# Fitting a minibinder to archease

A tyrosine on a surface loop of the protein archease was the landmark of this site. In the starting model, a 63-residue helical minibinder gathered leucine, isoleucine and arginine side chains around it, while other binder arginines reached for glutamates on a neighbouring target helix.

Target sequence: MMPAFETFEHGADVGVRGFGNTLEEAFANGAKAMFSVMVDIERVEAKDTFEIECSSYDLETLFVEWLNRLLTLAGTERVVFSEFRVHIKDYNLKALALGERFDPKRHEPSVEVKGATYSMLKVEKKNHQFMAQCVVDV

Starting binder: MLTPEERERFRELFRTNPLVRRLLGYFPENPSPAEIERELPEKEEKFERFYEERPEVARRILQ

Co-folded model of the target and the binder:
Amino acid sequence: MMPAFETFEHGADVGVRGFGNTLEEAFANGAKAMFSVMVDIERVEAKDTFEIECSSYDLETLFVEWLNRLLTLAGTERVVFSEFRVHIKDYNLKALALGERFDPKRHEPSVEVKGATYSMLKVEKKNHQFMAQCVVDV
Amino acid sequence: MLTPEERERFRELFRTNPLVRRLLGYFPENPSPAEIERELPEKEEKFERFYEERPEVARRILQ
Repeated sequence: MMPAFETFEHGADVGVRGFGNTLEEAFANGAKAMFSVMVDIERVEAKDTFEIECSSYDLETLFVEWLNRLLTLAGTERVVFSEFRVHIKDYNLKALALGERFDPKRHEPSVEVKGATYSMLKVEKKNHQFMAQCVVDV
Repeated sequence: MLTPEERERFRELFRTNPLVRRLLGYFPENPSPAEIERELPEKEEKFERFYEERPEVARRILQ
């Protein structure tokens, strides 16, 4: 039984990995992994909804763009996200990101993620399960 | 390995295309021309490594 997401050490930075029975689920859980680095994601209510769209040149670069667009949106709106509903067609992504206004007293912030990178970047299907991963700079 | 033409195409894209800038880890949304030029040498080198690792994607970017 695979976890929904996990993190791993990569020098001074952090790797994030999402799993799913669909590509969309793996992308959603990769985003959960990233936000779990920054806050206690279990303390984030999925009460406000934000739309996001992005596209890229293949699935792997799409994953990096997905994470980076989420970081931009979170920063602009001053929110943190804990749930994601993702639709992918070709290299185009549409999603709902769900969360709430950032509350440093309740969300137990940890490190800031500066951006998702191409290091350890992989999107694959293995044993009927999808996985998406990359290193994020902190 | 980038040709001189591909190298110049990348520079044009980095100057004009926010998706290409984000792909190379440059996140400011409205950078000045001077800020872009300051970043270009490092990001061009990073794109060369990206090209070596993912040549098909890199060629798609350069189209």

That tyrosine was the target's Y57, and the glutamates were E60 and E65. All structures and effects on binding described here were computed from predicted interfaces, and none was measured. Each mutant was built on the working design, the best sequence up to that point, and compared with it.

## 1. R22T

R22, on the binder's second helix, formed a salt bridge with target E65 and lay against target R69, despite their shared positive charge. The R22T mutant's affinity was estimated to be far lower than that of the starting design.

The mutant could not be placed reliably on archease. Threonine removes the charge repulsion but is short and neutral, so the bridge was probably worth more than that relief. R22 stayed.

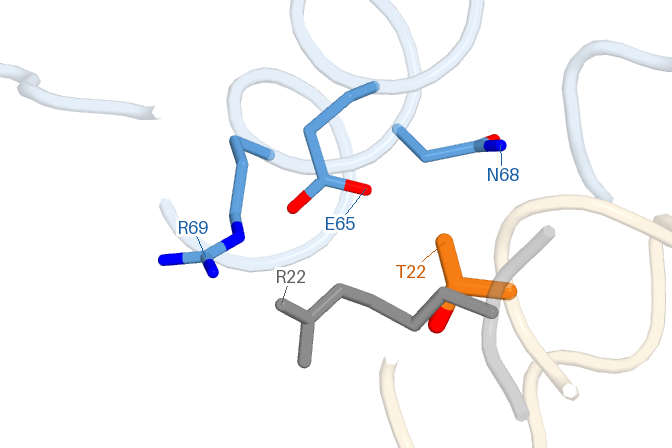
R22T beside target E65, N68 and R69, with the old side chain in gray, the new one in orange and target residues in blue. Only one of the repeated predictions is pictured each time, with dashes for its possible hydrogen bonds; the discussion ignores those that don't recur across predictions.

## 2. L19Q

A turn earlier on the same binder helix, L19 rested against target Y57 and E65. The L19Q mutant was predicted to associate with archease far more readily, and it became the working design.

The glutamine still packed against E65 and added hydrogen bonds to target S56 and the backbone of S55. Its amide plausibly satisfied polar groups that leucine could not. Elsewhere, binder F27 reached target K114 and binder E29 hydrogen-bonded to target T72, while binder F50 left target T61.

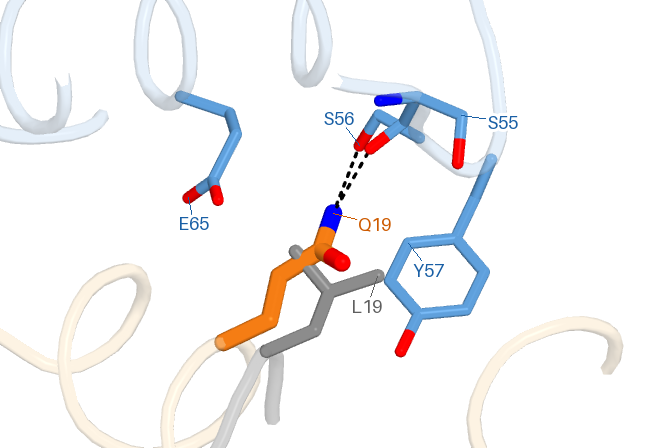
L19Q with target S55, S56, Y57 and E65.

## 3. F27R

F27, in the loop after the binder's second helix, lay across target N68, K114 and G115. Put simply, F27R pushed predicted binding sharply downward.

The arginine touched target N68 and L71 and hydrogen-bonded to the K114 backbone, but left G115. Hydrogen bonds from binder Q19 to target S56, E29 to T72 and K46 to Y118 also disappeared. Glycine leaves the backbone exposed, and a flat ring probably covers such a surface better than a flexible, charged chain. F27 was kept.

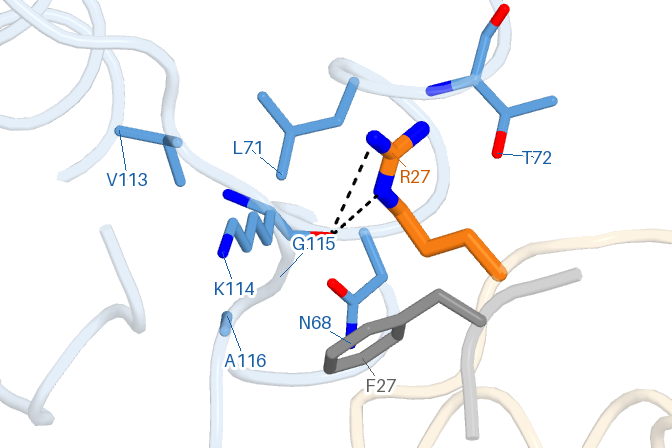
F27R among target N68, L71, K114 and G115.

## 4. Q19M and I61Y

This mutant paired Q19M, at the glutamine bonded to target S55 and S56, with I61Y, at a fourth-helix isoleucine touching target Y57. According to the structural model, the pair greatly decreased binding, and neither mutation was retained.

No trustworthy bound arrangement emerged. Methionine cannot reproduce the amide's hydrogen bonds, and tyrosine needs more room than isoleucine, but this mutant alone could not apportion the blame.

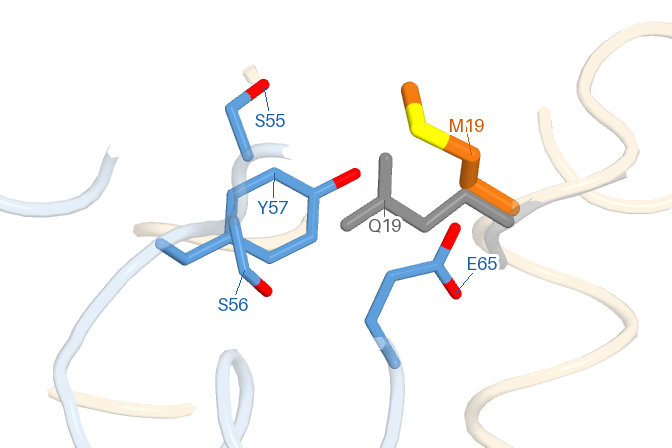
Q19M laid onto the earlier design's pose, with target S55, S56, Y57 and E65.

## 5. L23F

The mutation L23F enlarged a leucine on the binder's second helix that sat against target T61. The computed outcome for binding was a steep decline.

The model no longer settled on a convincing complex, so there were no new contacts to read. One reasonable inference is that a rigid ring did not fit the space leucine occupied against the target helix, even though both are hydrophobic. The leucine remained.

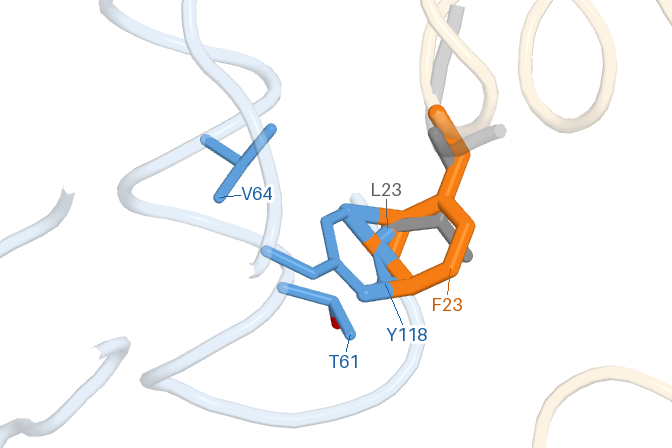
L23F near target T61, V64 and Y118.

## 6. F27V and K46Y

F27V shrank the binder ring lying on target N68, K114 and G115, while K46Y replaced a third-helix lysine joined to target Y118 by a backbone hydrogen bond. In the modelled complex this was a strongly affinity-reducing change, and it was dropped.

Y46 packed against Y118 and hydrogen-bonded to its backbone. V27 contacted target N68, L71 and T72 but no longer reached K114 or G115. The bonds from binder Q19 to target S56 and from binder E29 to target T72 were lost too. Valine may have been too small to cover the strand, although the two mutations were not separated.

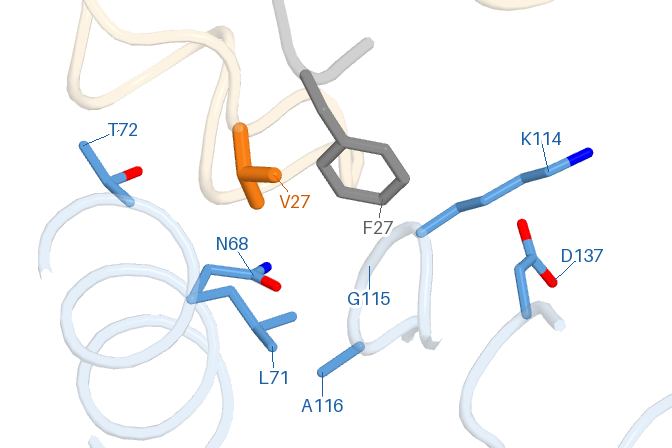
F27V with target N68, L71, T72, K114 and G115.

## 7. Q19R and R22H

Both mutations fell on the binder's second helix: Q19R at the partner of target S55 and S56, and R22H at the arginine that bridged to target E65 and touched N68. The mutant's affinity was estimated to be far below that of the working design, which stood unchanged.

Its position on the target was uncertain. Histidine is shorter than arginine and mostly neutral, so it probably could not sustain the bridge, and arginine at position 19 may have been too long for the serines. Either could have been responsible.

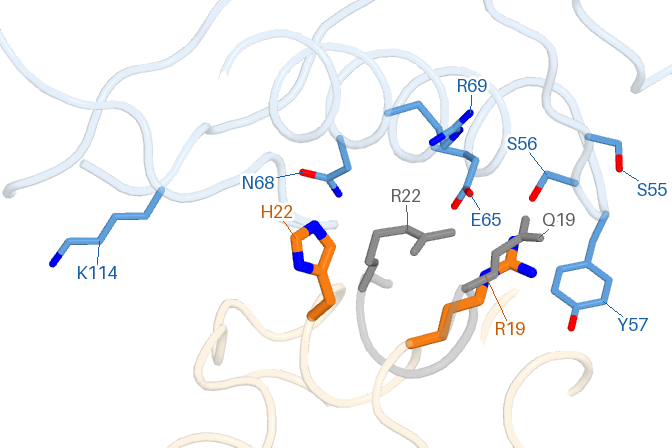
Q19R and R22H with target S55, S56, E65, N68 and R69.

## 8. R22I

R22I put a branched hydrocarbon in place of the binder arginine beside target E65, N68 and R69. This mutant was expected to associate much less readily than the working design and was set aside.

Again the model gave no dependable placement. A small polar residue and a hydrophobic one had now fared alike as single mutations, which suggested that the position needed arginine's reach and charge.

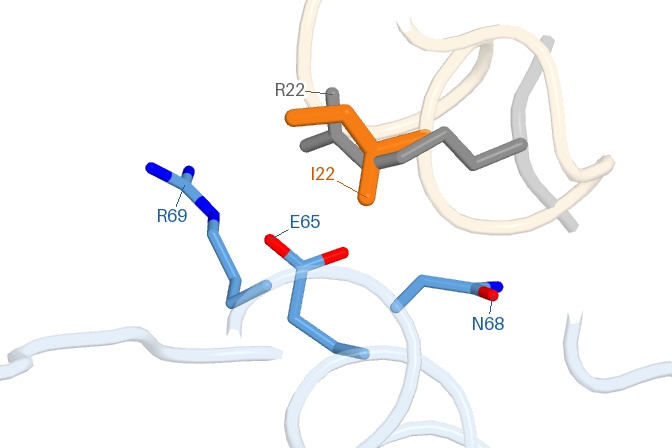
R22I beside target E65, N68 and R69.

## 9. N17F and R54W

Two binder loop residues became aromatic. N17F altered an asparagine that only grazed target Y57, and R54W replaced an arginine that formed a salt bridge with target E60, lay against L121 and hydrogen-bonded to that leucine's backbone. Together they drove predicted binding far down, and both were discarded.

The complex was too uncertain to inspect. R54 had much more to lose, making it the likelier cause, but a bulky ring at position 17 could also have interfered.

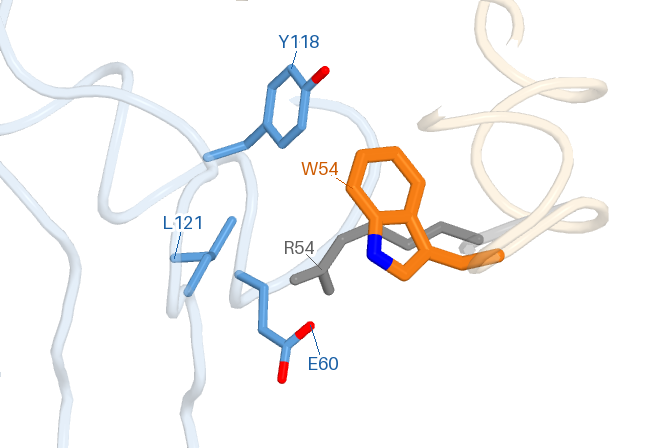
R54W laid onto the earlier design's pose, with target E60, Y118 and L121.

## 10. N17D and V57T

N17D placed a charge on the binder loop residue at the fringe of target Y57, and V57T added a hydroxyl where the binder's fourth helix met target D58. In the structural model, the pair increased binding, and both mutations joined L19Q in the working design.

Binder T57 kept the packing against D58 and gained a hydrogen bond to it, as suits a residue shaped like valine but able to donate to a carboxylate. Binder D17 still only brushed Y57, and binder K46 lost its hydrogen bond to target Y118. The threonine offered the more visible explanation, but neither mutation was tested alone.

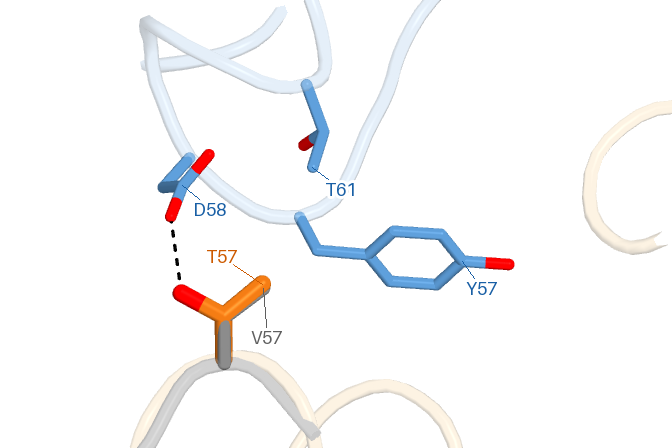
V57T with target Y57, D58 and T61.

## 11. F27K and R54N

Binder F27 now covered target K114, G115, A116 and D137, while binder R54 still held target E60 and L121. These loop residues were changed together, as F27K and R54N. The predicted result was a large decline in binding, so neither went forward.

No clear docking geometry was found. Lysine lacks the flat face of a ring, and asparagine lacks arginine's length and charge, so either patch, or both, may have given way.

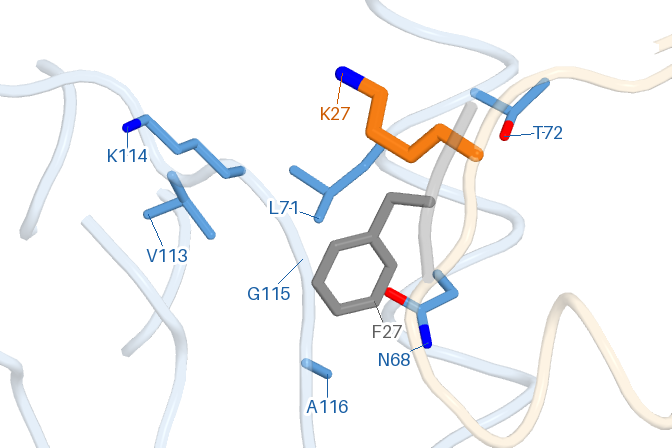
F27K among target N68, K114, G115 and A116.

## 12. F50Y

F50Y added a hydroxyl to the ring on the binder's third helix that leaned on target Y118. It was computed to be a strongly affinity-reducing mutation, and F50 was retained.

The tyrosine still packed against Y118, and the only contact lost was the hydrogen bond from binder E29 to target T72. That hardly explains so large an effect. The hydroxyl may have been buried without a partner, but this is conjecture.

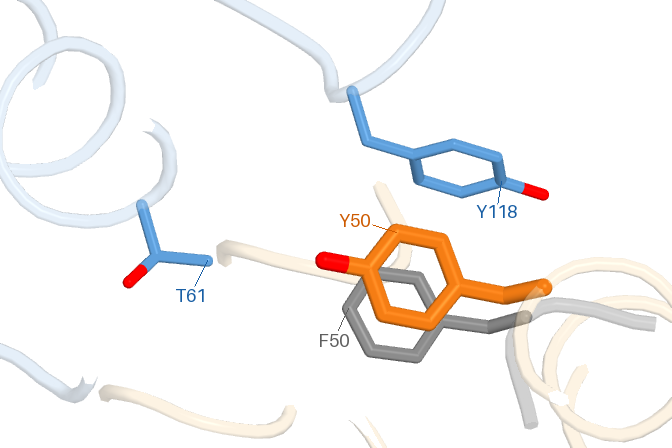
F50Y beside target T61 and Y118.

## 13. I61Y

I61Y now appeared alone, at the binder's fourth-helix contact with target Y57. Its estimated affinity was far lower than the working design's, and the isoleucine stayed.

Locally the tyrosine looked productive, keeping Y57, reaching target T61 and hydrogen-bonding to target S56. Binder K46 even regained its bond to target Y118. However, binder L23 came off T61 and binder F27 came off target A116. The larger ring may have gained its contacts by unseating other parts of the interface.

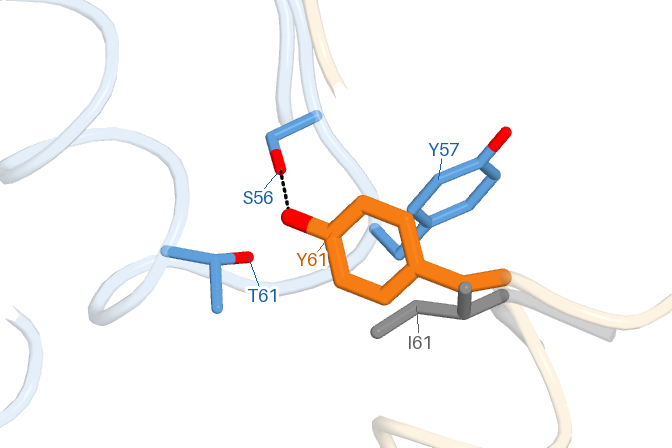
I61Y with target S56, Y57 and T61.

## 14. F27D

F27D put a short carboxylate in the binder loop where the ring had covered target K114 through A116 and D137. The mutant was predicted to associate far less readily and was not kept.

The aspartate found no lasting partner. Binder L23 gained contact with target Y118, but binder Q19 lost its hold on target S56 and E65, and binder R22 left target N68. Loss of the ring's packing was the likely cause, perhaps compounded by repulsion from D137.

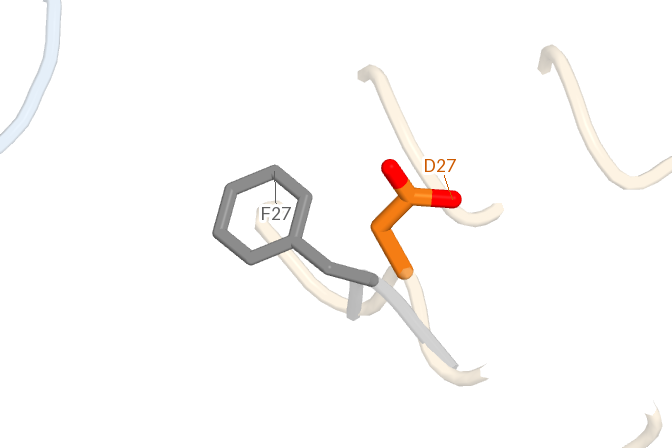
F27D with the old binder laid onto the new pose, where no target residue is close enough to be drawn.

## 15. L23Q

L23Q brought an amide to the second-helix binder position facing target T61. In short, it sent predicted binding steeply downward, and L23 was kept.

The model could not seat this mutant with any certainty. The same substitution had suited position 19, where the serines offered hydrogen bonds, but here it probably disrupted a nonpolar contact. Taken with L23F, this suggested that both leucine's shape and its hydrophobicity mattered.

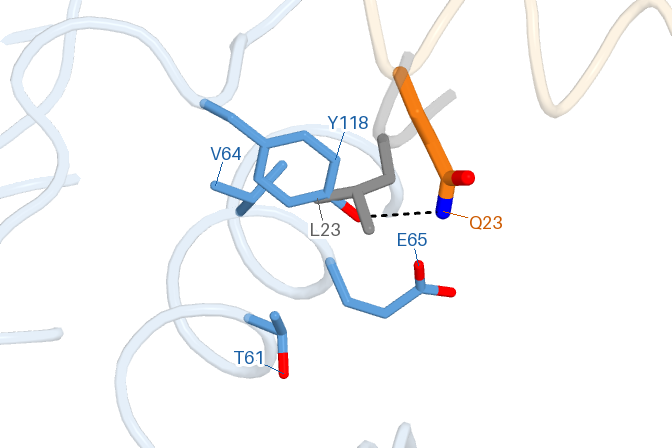
L23Q near target T61, V64, E65 and Y118.

## 16. R60N

R60, on the binder's fourth helix, lay along target Y57 and hydrogen-bonded to its backbone. According to the model, R60N decreased binding, though less severely than the other rejected mutations.

The asparagine only skimmed Y57, presumably being too short to supply either the packing or the backbone bond. The working design kept R60.

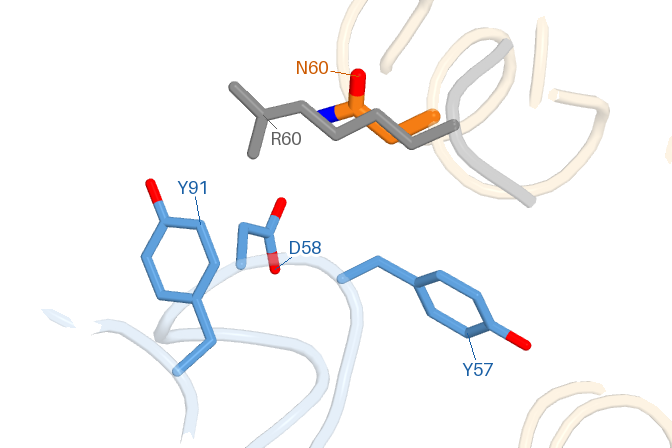
R60N with target Y57, D58 and Y91.

## What archease wants from a binder

The best design overall carried N17D, L19Q and V57T. It was predicted to bind far better than the starting design, with a confidently modelled interface.

Final binder: MLTPEERERFRELFRTDPQVRRLLGYFPENPSPAEIERELPEKEEKFERFYEERPETARRILQ

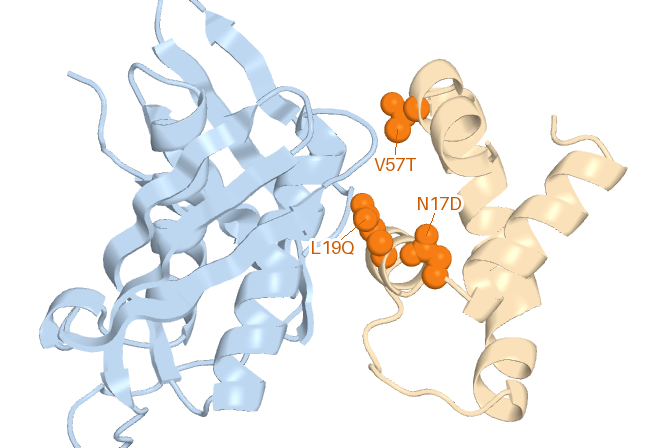
The final complex, with archease in pale blue, the binder in pale orange and the side chains that differ from the start as orange spheres.

Around target Y57, the predictions favored hydrogen bonding with little added bulk. Binder Q19, paired with target S55 and S56, gave the clearest gain, and binder T57 against target D58 was favored in company with D17. The tyrosine itself was best served by a long arginine at binder position 60 and a compact isoleucine at 61.

Elsewhere they favored arginine at binder position 22 for target E65 and, on the weaker evidence of double mutants, at 54 for target E60 and L121. The preferred nonpolar residues were leucine at 23 against target T61, phenylalanine at 27 over the target's K114 to A116 strand, and phenylalanine at 50 against target Y118. The predictions disfavored shortening the arginines, putting charge or polarity into those nonpolar contacts, and fitting rings at binder positions 23 or 61, even where a ring made new contacts of its own.